# A nanobody against a Streptomyces cobalamin-dependent protein

The starting design is a nanobody that sits against a helical face of a cobalamin-dependent protein from Streptomyces, using its framework as well as its three CDR loops. Every structure here is predicted, and every statement about binding is inferred from those predictions, with nothing measured.

Target sequence: MSSYSVQSVRADRPEAPEPLAHTSVERGGHHVLVSSVSSDSHTWNLVFLQLLLEEMGHEVTNIGSCVPDDLLIEECRRLRPELVVISSVNGHGALDGARAVRRLRDEPDLRDLRIVIGGKLGVRGAEAGTYGPELMSAGFDAVFEDAAGVAEFRRYLTQAPRQALTAVGAR

Starting nanobody: QLQLVESGGGLVQAGGSMRLSCAASGSIDFEYSGWHRQAPGKQRELVAAILEEAGYVDDSVKGRFTISRDNTKNTVYLQMNSLKVEDTAVYYCARVVKRRGLSYIYWGQGTQVTVSS

Here is the predicted structure of the unmutated complex.
């Protein structure tokens, strides 16, 4: 069970700046689920992603660190997010991510979810290449490795077709 | 409660430099510290953040801006060099604290940076 959430707090300022909720609500953002993998206790990467996505106009549910596959499946089923973002920086993300996405693709009602992964996904040597092909084969729609992946992720989000993220009624 | 005090903004000519500071009023470890900006009529956007010991800097300011911190002063800095008119915005410091398994975001009041041609 995730005990993790991020909240915006502007308490204790007598003259708060003008609220920004107007711009966020009017953009018609997507619902994005942000999750770790079961072996990864890091949280800074999840907070970073949540802030980035919220500033792009998306509504984010961050289910925290150390997320078991069964919990991820339950939350995907309950929330029906338009996009699932898995982030891992502990070096086990390729292994744990592949297992998790295979589980999600095996669920008939979740098989068509859009699911992506990013971070520091493995521990291969500096010139060993990437985990992209393996993870795409396992079922991810896109893979964003290392610091260069952040710019690619932002571009992915601005180009993703909205309609492809909302196919749910058949389940 | 916890407060963030931003300083260092103002008017600067294009090509110039400026350093923003964000000091925290409490003695607390932050799991995230970052700078965001909002130009008139635009959506607020992430500019730079501390990711573990390395700084992330958005592509639009890469090579010109640097984020750093001084834990003894509980302060995070944004060094801005080679400033452009397009960098004109209100800059906000965001810092996150973890308490009892929950993460709480605190925002500064915002500091205006104006770059004149």
């Amino acid at each position: 069970m995730s005990s993790y959430s991020v909240q915006s707090v502007r308490a204790d300022r007598p003259e708060a700046p003008e609220p920004l909720a107007h711009t966020s609500v009017e953009r018609g953002g997507h619902h994005v689920l942000v999750s770790s993998v079961s072996s990864d206790s890091h949280t800074w990467n999840l907070v970073f992603l949540q802030l980035l996505l919220e500033e792009m106009g998306h509504e984010v549910t961050n289910i925290g660190s150390c997320v078991p596959d069964d919990l991820l499946i339950e939350e995907c089923r309950r929330l029906r997010p338009e996009l699932v973002v898995i982030s891992s920086v502990n070096g086990h993300g390729a292994l744990d991510g592949a297992r998790a996405v295979r589980r999600l693709r095996d669920e008939p009602d979740l098989r068509d979810l859009r699911i992506v992964i990013g971070g520091k996904l493995g521990v291969r040597g500096a010139e060993a290449g990437t985990y992209g092909p393996e993870l795409m084969s396992a079922g991810f729609d896109a893979v964003f490795e290392d610091a260069a992946g952040v710019a690619e992720f932002r571009r992915y989000l601005t180009q993703a077709p909205r309609q492809a993220l909302t196919a749910v009624g058949a389940r | 409660q916890l407060q963030l005090v931003e300083s260092g903004g103002g008017l600067v000519q294009a090509g110039g430099s400026m350093r923003l500071s964000c000091a925290a009023s409490g003695s607390i470890d932050f799991e995230y510290s970052g700078w965001h900006r909002q130009a008139p009529g635009k959506q607020r956007e992430l500019v730079a953040a501390i990711l573990e010991e390395a700084g992330y800097v958005d592509d639009s300011v890469k090579g010109r801006f640097t984020i750093s911190r001084d834990n003894t002063k509980n302060t995070v800095y944004l060094q801005m060099n080679s400033l452009k008119v397009e960098d004109t915005a209100v800059y906000y410091c965001a810092r996150v604290v973890k308490r009892r398994g929950l993460s709480y975001i605190y925002w500064g009041q915002g500091t205006q940076v104006t770059v004149s041609s």

Numbering is sequential along each chain and follows no antibody scheme. The target presents a hydrophobic patch made of W44, V47, F48 and L51. The binder covers it with Y32 from CDR1, with A49, L51, E52 and Y56 from CDR2, with V96 and I105 from CDR3, and with framework H36 and L46. Around the rim, binder R44 and D58 form salt bridges to target E55 and R154, respectively.

Swaps are always in the binder, and each design is made from and compared with the best so far, which I call the reference.

## The loops around the hydrophobic patch

The first design, L51I in CDR2 with Y104M in CDR3, is strongly disfavored by the calculation. In the reference, binder L51 rests on target W44 and F48, while Y104 has no consistent partner. The variant has no reliable pose, so there are no new contacts to read. Isoleucine branches closer to the backbone and may fit those rings poorly.

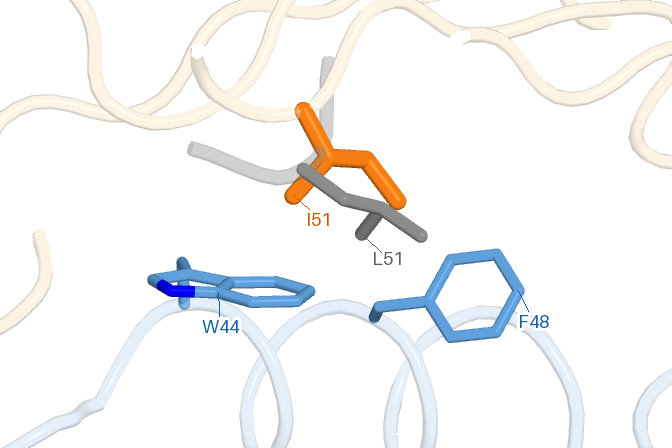
L51I beside target W44 and F48, with the old side chain in gray, the new one in orange and target residues in blue. In every panel, a dashed line is a polar contact in that particular model; the text follows the consensus of the predictions, so the two can differ.

Pairing Y32E in CDR1 with G101Y in CDR3 is also heavily disfavored. Binder Y32 spans target V47, F48 and L51, whereas G101 only grazes target S5. No dependable placement emerges, plausibly because a carboxylate is costly to bury where an aromatic ring lay.

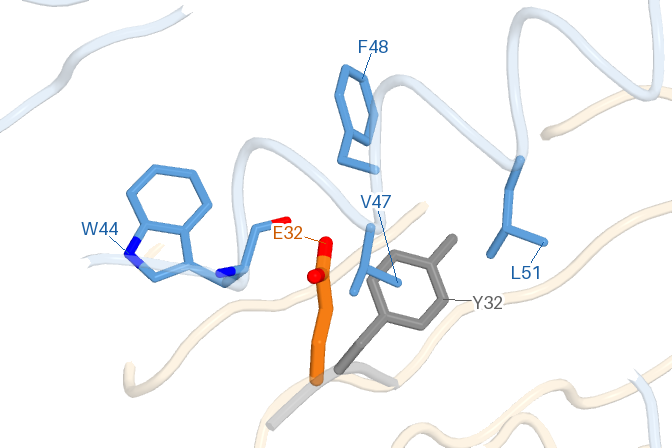
Y32E, laid onto the reference pose, with target W44, V47, F48 and L51.

The calculation strongly disfavors A49L with E52I, both in CDR2. Binder A49 touches target F48 and E52 lies along target W44, but after the swaps the complex is uncertain. Leucine may be too large for the alanine's space, though the lost glutamate could matter as much.

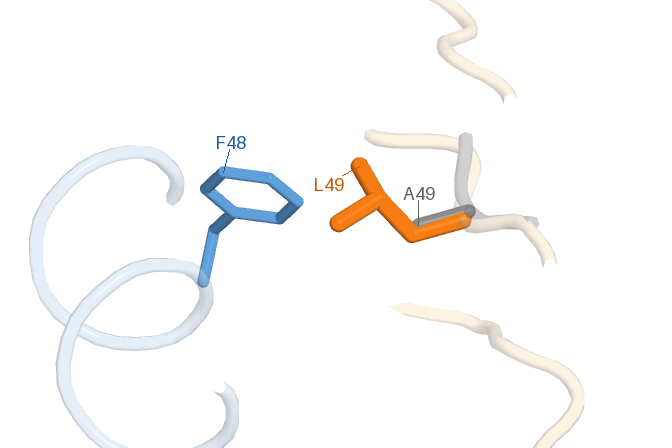
A49L, superposed on the reference pose, next to target F48.

Y32R with the CDR3 swap Y106R is disfavored by a wide margin. Binder Y106 has no lasting contact to lose, so suspicion falls on position 32, where a charge again faces the hydrophobic patch. With two swaps and no trustworthy pose, that remains an inference.

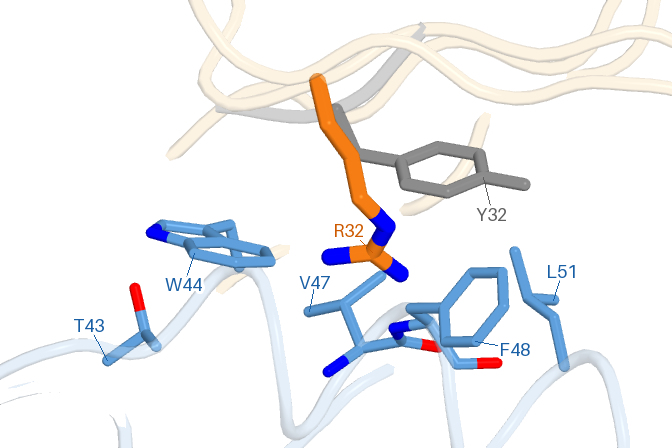
Y32R, placed on the reference pose, among target T43, W44, V47, F48 and L51.

Two conservative CDR3 swaps, L102I and I105M, are strongly disfavored as well. Binder L102 brushes target S5 and I105 leans on target L51, and the variant cannot be placed reliably. Both positions stay hydrophobic, and the contacts do not explain so large a drop.

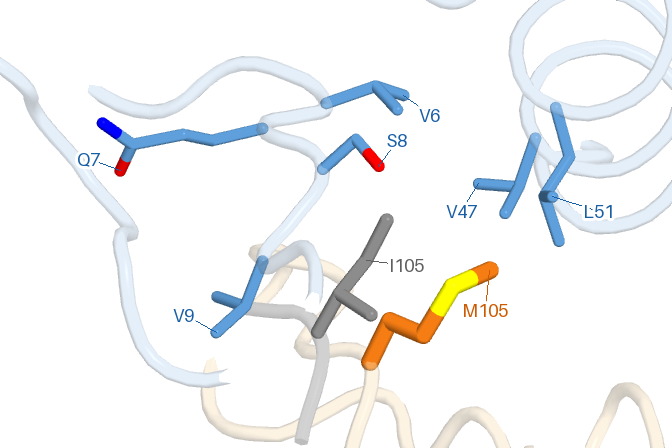
I105M with target V6 through V9, V47 and L51.

Combining E52R in CDR2 with S103Y in CDR3 gives a design the calculation sharply disfavors. It reverses the charge beside target W44 and puts a large ring where serine just reaches target V47. Either could account for the loss of a well-defined pose.

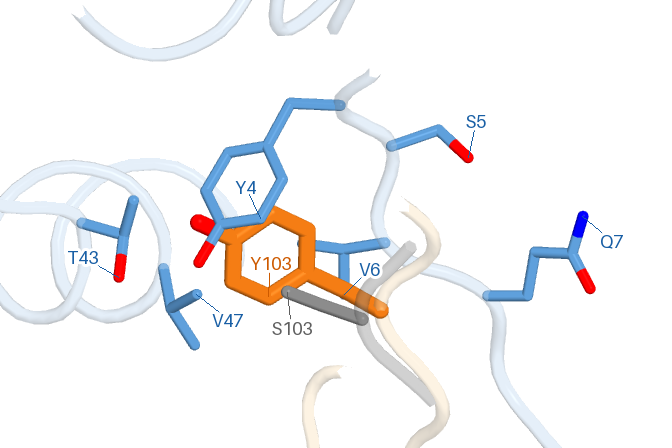
S103Y, overlaid on the reference pose, with target Y4 through Q7, T43 and V47.

L51F with S103R is likewise strongly disfavored. Phenylalanine asks for more room against target W44 and F48 than leucine does, and arginine brings length and charge close to target V47. Crowding is a reasonable guess, but there is no credible pose in which to check it.

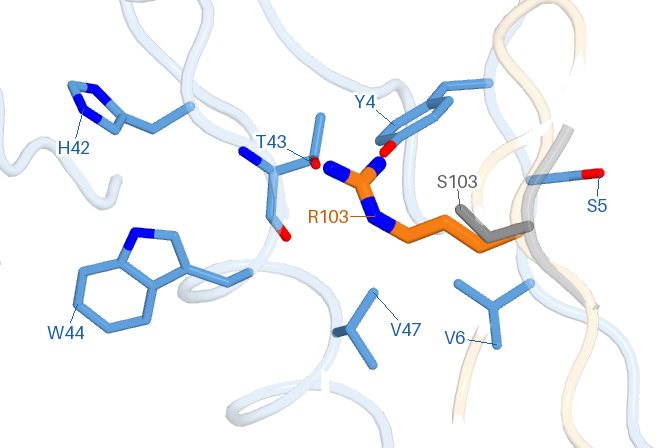
S103R, laid onto the reference pose, near target H42, T43, W44 and V47.

The calculation heavily disfavors G101T with S103F. These CDR3 residues make only glancing contact, with target S5 and V47 respectively, yet the variant has no settled placement. Perhaps the loop needs glycine's flexibility or a small residue at 103, although each enlargement has come with a second swap.

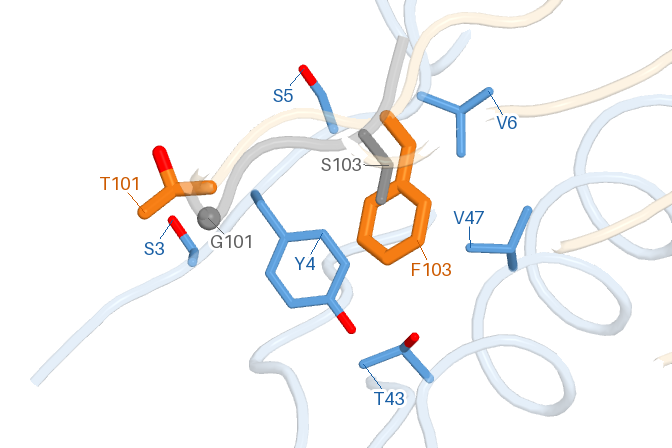
S103F and G101T with target S3 through V6, T43 and V47.

E31D in CDR1, together with I105R, is strongly disfavored. Binder E31 hydrogen-bonds to target T43, which a shorter aspartate might not reach, and arginine replaces a nonpolar contact with target L51. The prediction no longer defines how the two proteins meet.

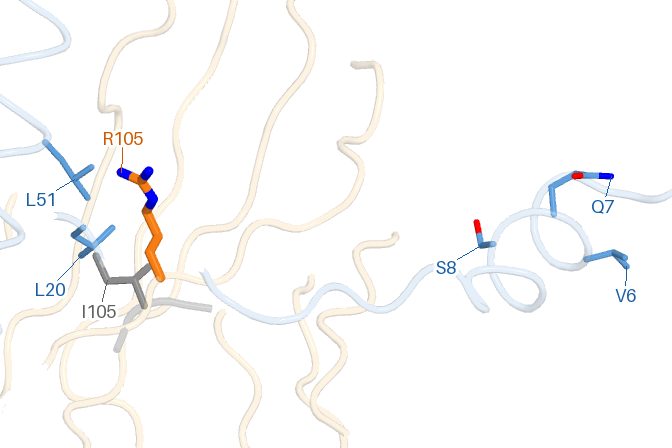
I105R with target V6, Q7, S8, L20 and L51.

Y32D with the CDR2 swap Y56F is disfavored by a large margin. Aspartate puts a short, charged group over the patch, while position 56 keeps the ring that meets target F48 and V150 but loses its hydroxyl. No reliable pose remains. The first swap looks chemically harsher, though the two are not separated.

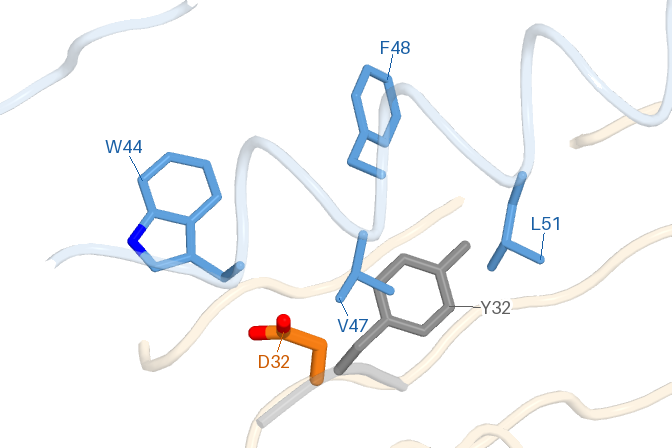
Y32D, superposed on the reference pose, with target W44, V47, F48 and L51.

L51M with Y56W is favored by the calculation and becomes the reference. Binder M51 keeps the leucine's partners, target W44 and F48, and W56 keeps the tyrosine's, target F48 and V150. The pose shifts, and binder E31 now also lies against target W44. A flexible methionine and a broader ring may fill this surface better, but neither can be credited alone.

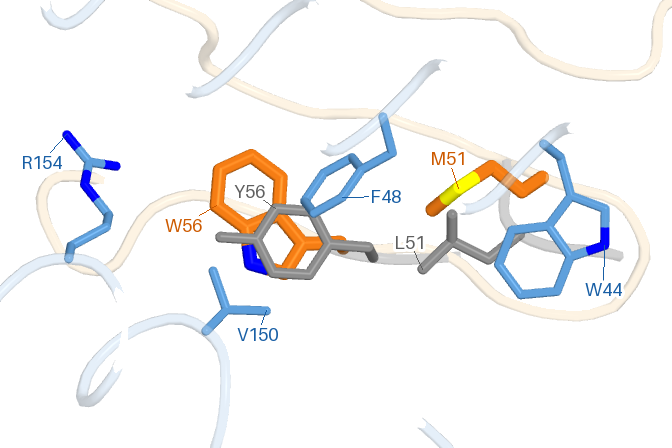
Y56W and L51M with target W44, F48, V150 and R154.

On that background, Y32F with G101D is strongly disfavored. Binder Y32 still covers target V47, F48 and L51, and G101 has no steady partner. Phenylalanine should preserve the ring contacts, so these do not explain why the pose becomes unreliable. The hydroxyl may matter, or aspartate may disturb the shape of CDR3.

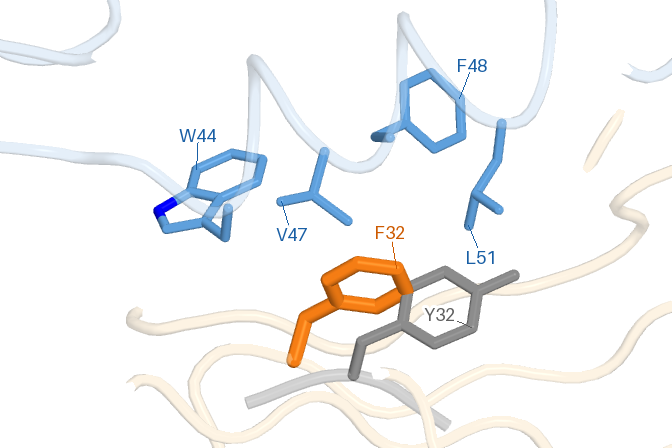
Y32F beside target W44, V47, F48 and L51.

## The target's T43 and R154 edges

The calculation favors M51L with K98D, and both swaps are carried forward. Position 51 returns to leucine, still against target W44 and F48. In CDR3, K98 touches target T43 and hydrogen-bonds to the backbone of target S41. Its replacement, D98, nestles against target T43 and W44, bonding to both backbones and to the threonine side chain. A loop runs into a helix here, and a short carboxylate is plausibly a good acceptor for the exposed backbone NH groups.

The pose shifts too. Binder S103 gains a hydrogen bond to the backbone of target T43, V96 reaches target W44, and L46 gains a backbone hydrogen bond with target R154. In exchange, binder E31 lets go of target T43, and Y32 of target L51.

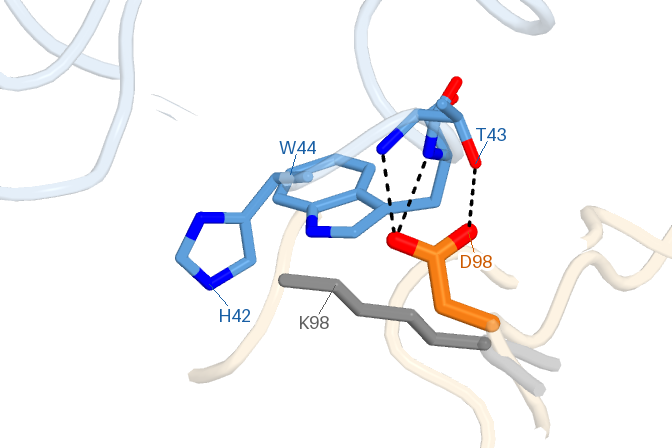
K98D, with the old binder laid onto the new pose, beside target H42, T43 and W44.

D29I in CDR1 with W56Y is favored in turn, giving a new reference. Position 29 has no consistent target contact before or after. Binder W56 by now lies against target V150, A151 and R154, and tyrosine keeps the first two while hydrogen-bonding to R154. That bond may suit the shifted pose, although an indirect effect of I29 cannot be excluded.

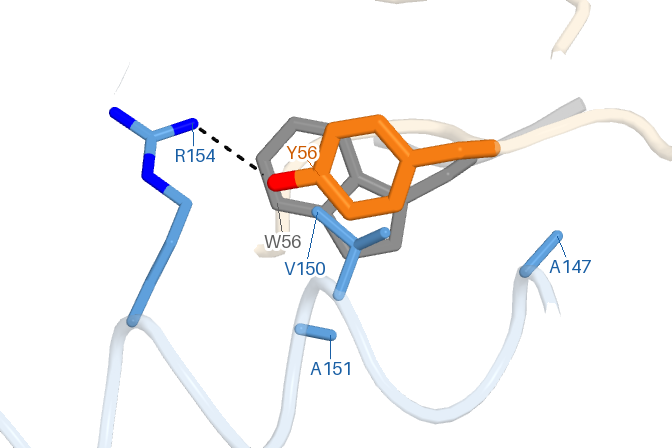
W56Y with target A147, V150, A151 and R154.

L51I with D98K is strongly disfavored by the calculation. It removes the aspartate that bonds to target T43 and W44 and reshapes the side chain lying among target W44, F48 and V150. No dependable pose survives, as in the earlier design carrying L51I.

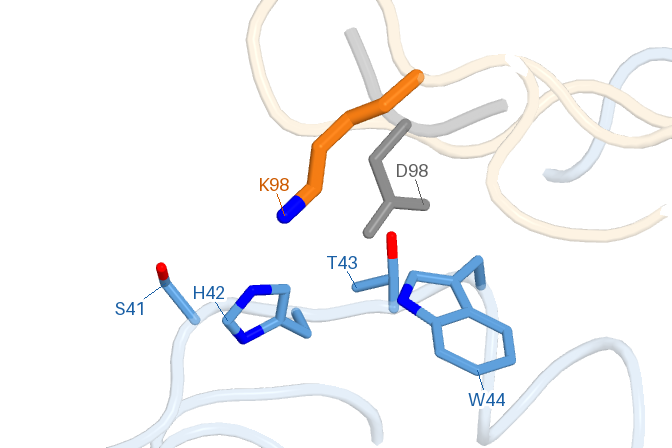
D98K, placed on the reference pose, with target S41, H42, T43 and W44.

## Along CDR3

The calculation is essentially indifferent to I105L with Y106F, so the reference stays. Binder I105 now only skims target S8, V9 and L51, and leucine settles against target V47 instead. Position 106 trades a faint contact with target V9 for one with A11. These positions seem peripheral in this pose.

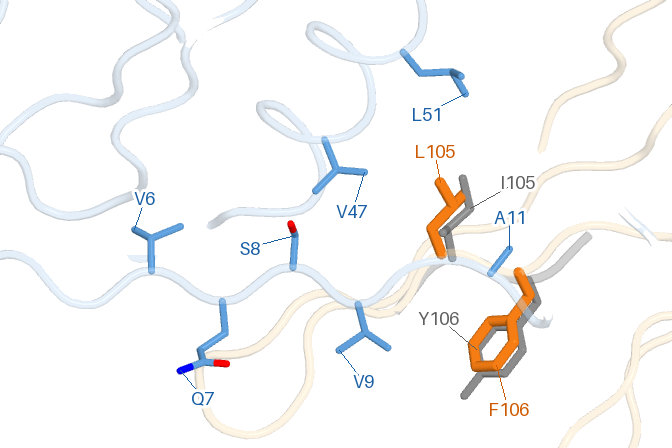
I105L and Y106F with target V6 through V9, A11, V47 and L51.

E31D with D98K is disfavored, though less severely than the other design with D98K. Position 31 stays against target W44, but K98 replaces the aspartate's network with a bond to the backbone of target S41. As the pose shifts, binder S103 loses its bond to the target T43 backbone and V96 leaves target V47, while binder L51 picks up target A147. The lost network is the likelier cause, and the milder outcome suggests that L51I adds a cost of its own.

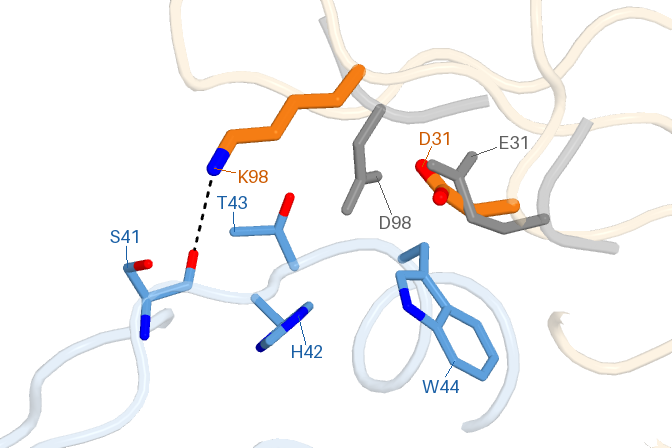
D98K and E31D with target S41, H42, T43 and W44.

Y104H with I105T is neither clearly favored nor disfavored, and is not kept. Binder Y104 grazes target Q7, whereas histidine finds no steady partner, and threonine exchanges the light contacts of I105 for a light one with target V47. The pose shifts, but apparently little depends on these side chains here.

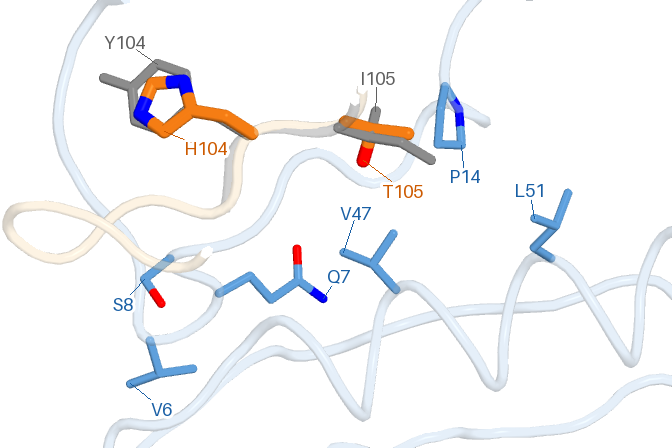
I105T and Y104H with target V6, Q7, S8, P14, V47 and L51.

## The whole interface

The best design overall is the reference produced by D29I with W56Y. Because positions 51 and 56 have returned to their original residues, it differs from the start only by D29I and K98D. The calculation strongly favors it over the start and predicts its interface with confidence.

Final nanobody: QLQLVESGGGLVQAGGSMRLSCAASGSIIFEYSGWHRQAPGKQRELVAAILEEAGYVDDSVKGRFTISRDNTKNTVYLQMNSLKVEDTAVYYCARVVDRRGLSYIYWGQGTQVTVSS

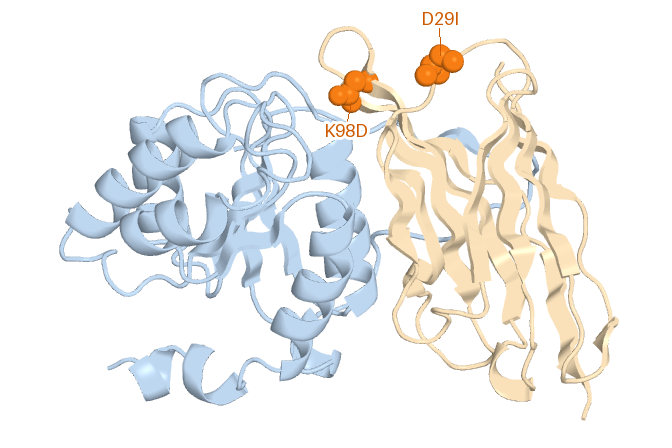
The final complex, with the target in pale blue, the binder in pale orange and the side chains that differ from the start as orange spheres.

The predictions favor a binder that covers target W44, V47 and F48 with well-fitted nonpolar surface: tyrosine at 32, leucine at 46 and 51, and valine at 96. Methionine also appears acceptable at 51. Position 56 accommodates tyrosine or tryptophan against target V150, with tyrosine adding a hydrogen bond to target R154 in the final pose. At target T43 and W44, the preference is for short hydrogen-bonding side chains, binder D98 and S103. Aspartate at 98 has the most consistent support, although it is never swapped alone.

Complementary charges line the rim of the final model, where binder R44, E52, D58 and D59 pair with target E55, K120, R154 and R155, respectively. Framework H36 also bonds to target E55, and Y92 and W107 rest against target P17. Apart from E52, these binder positions are untested.

The designs the predictions disfavor carry a charge or phenylalanine at 32, isoleucine or phenylalanine at 51, extra bulk at 49 or 103, a replacement for E52 or G101, or a return to lysine at 98. Each warning rests on paired swaps. Positions 104 to 106 tolerate modest changes in the final design, even though designs altering them fare badly from the start, so they look safest to vary once the modelled hydrogen bonds to target T43 and W44 are in place.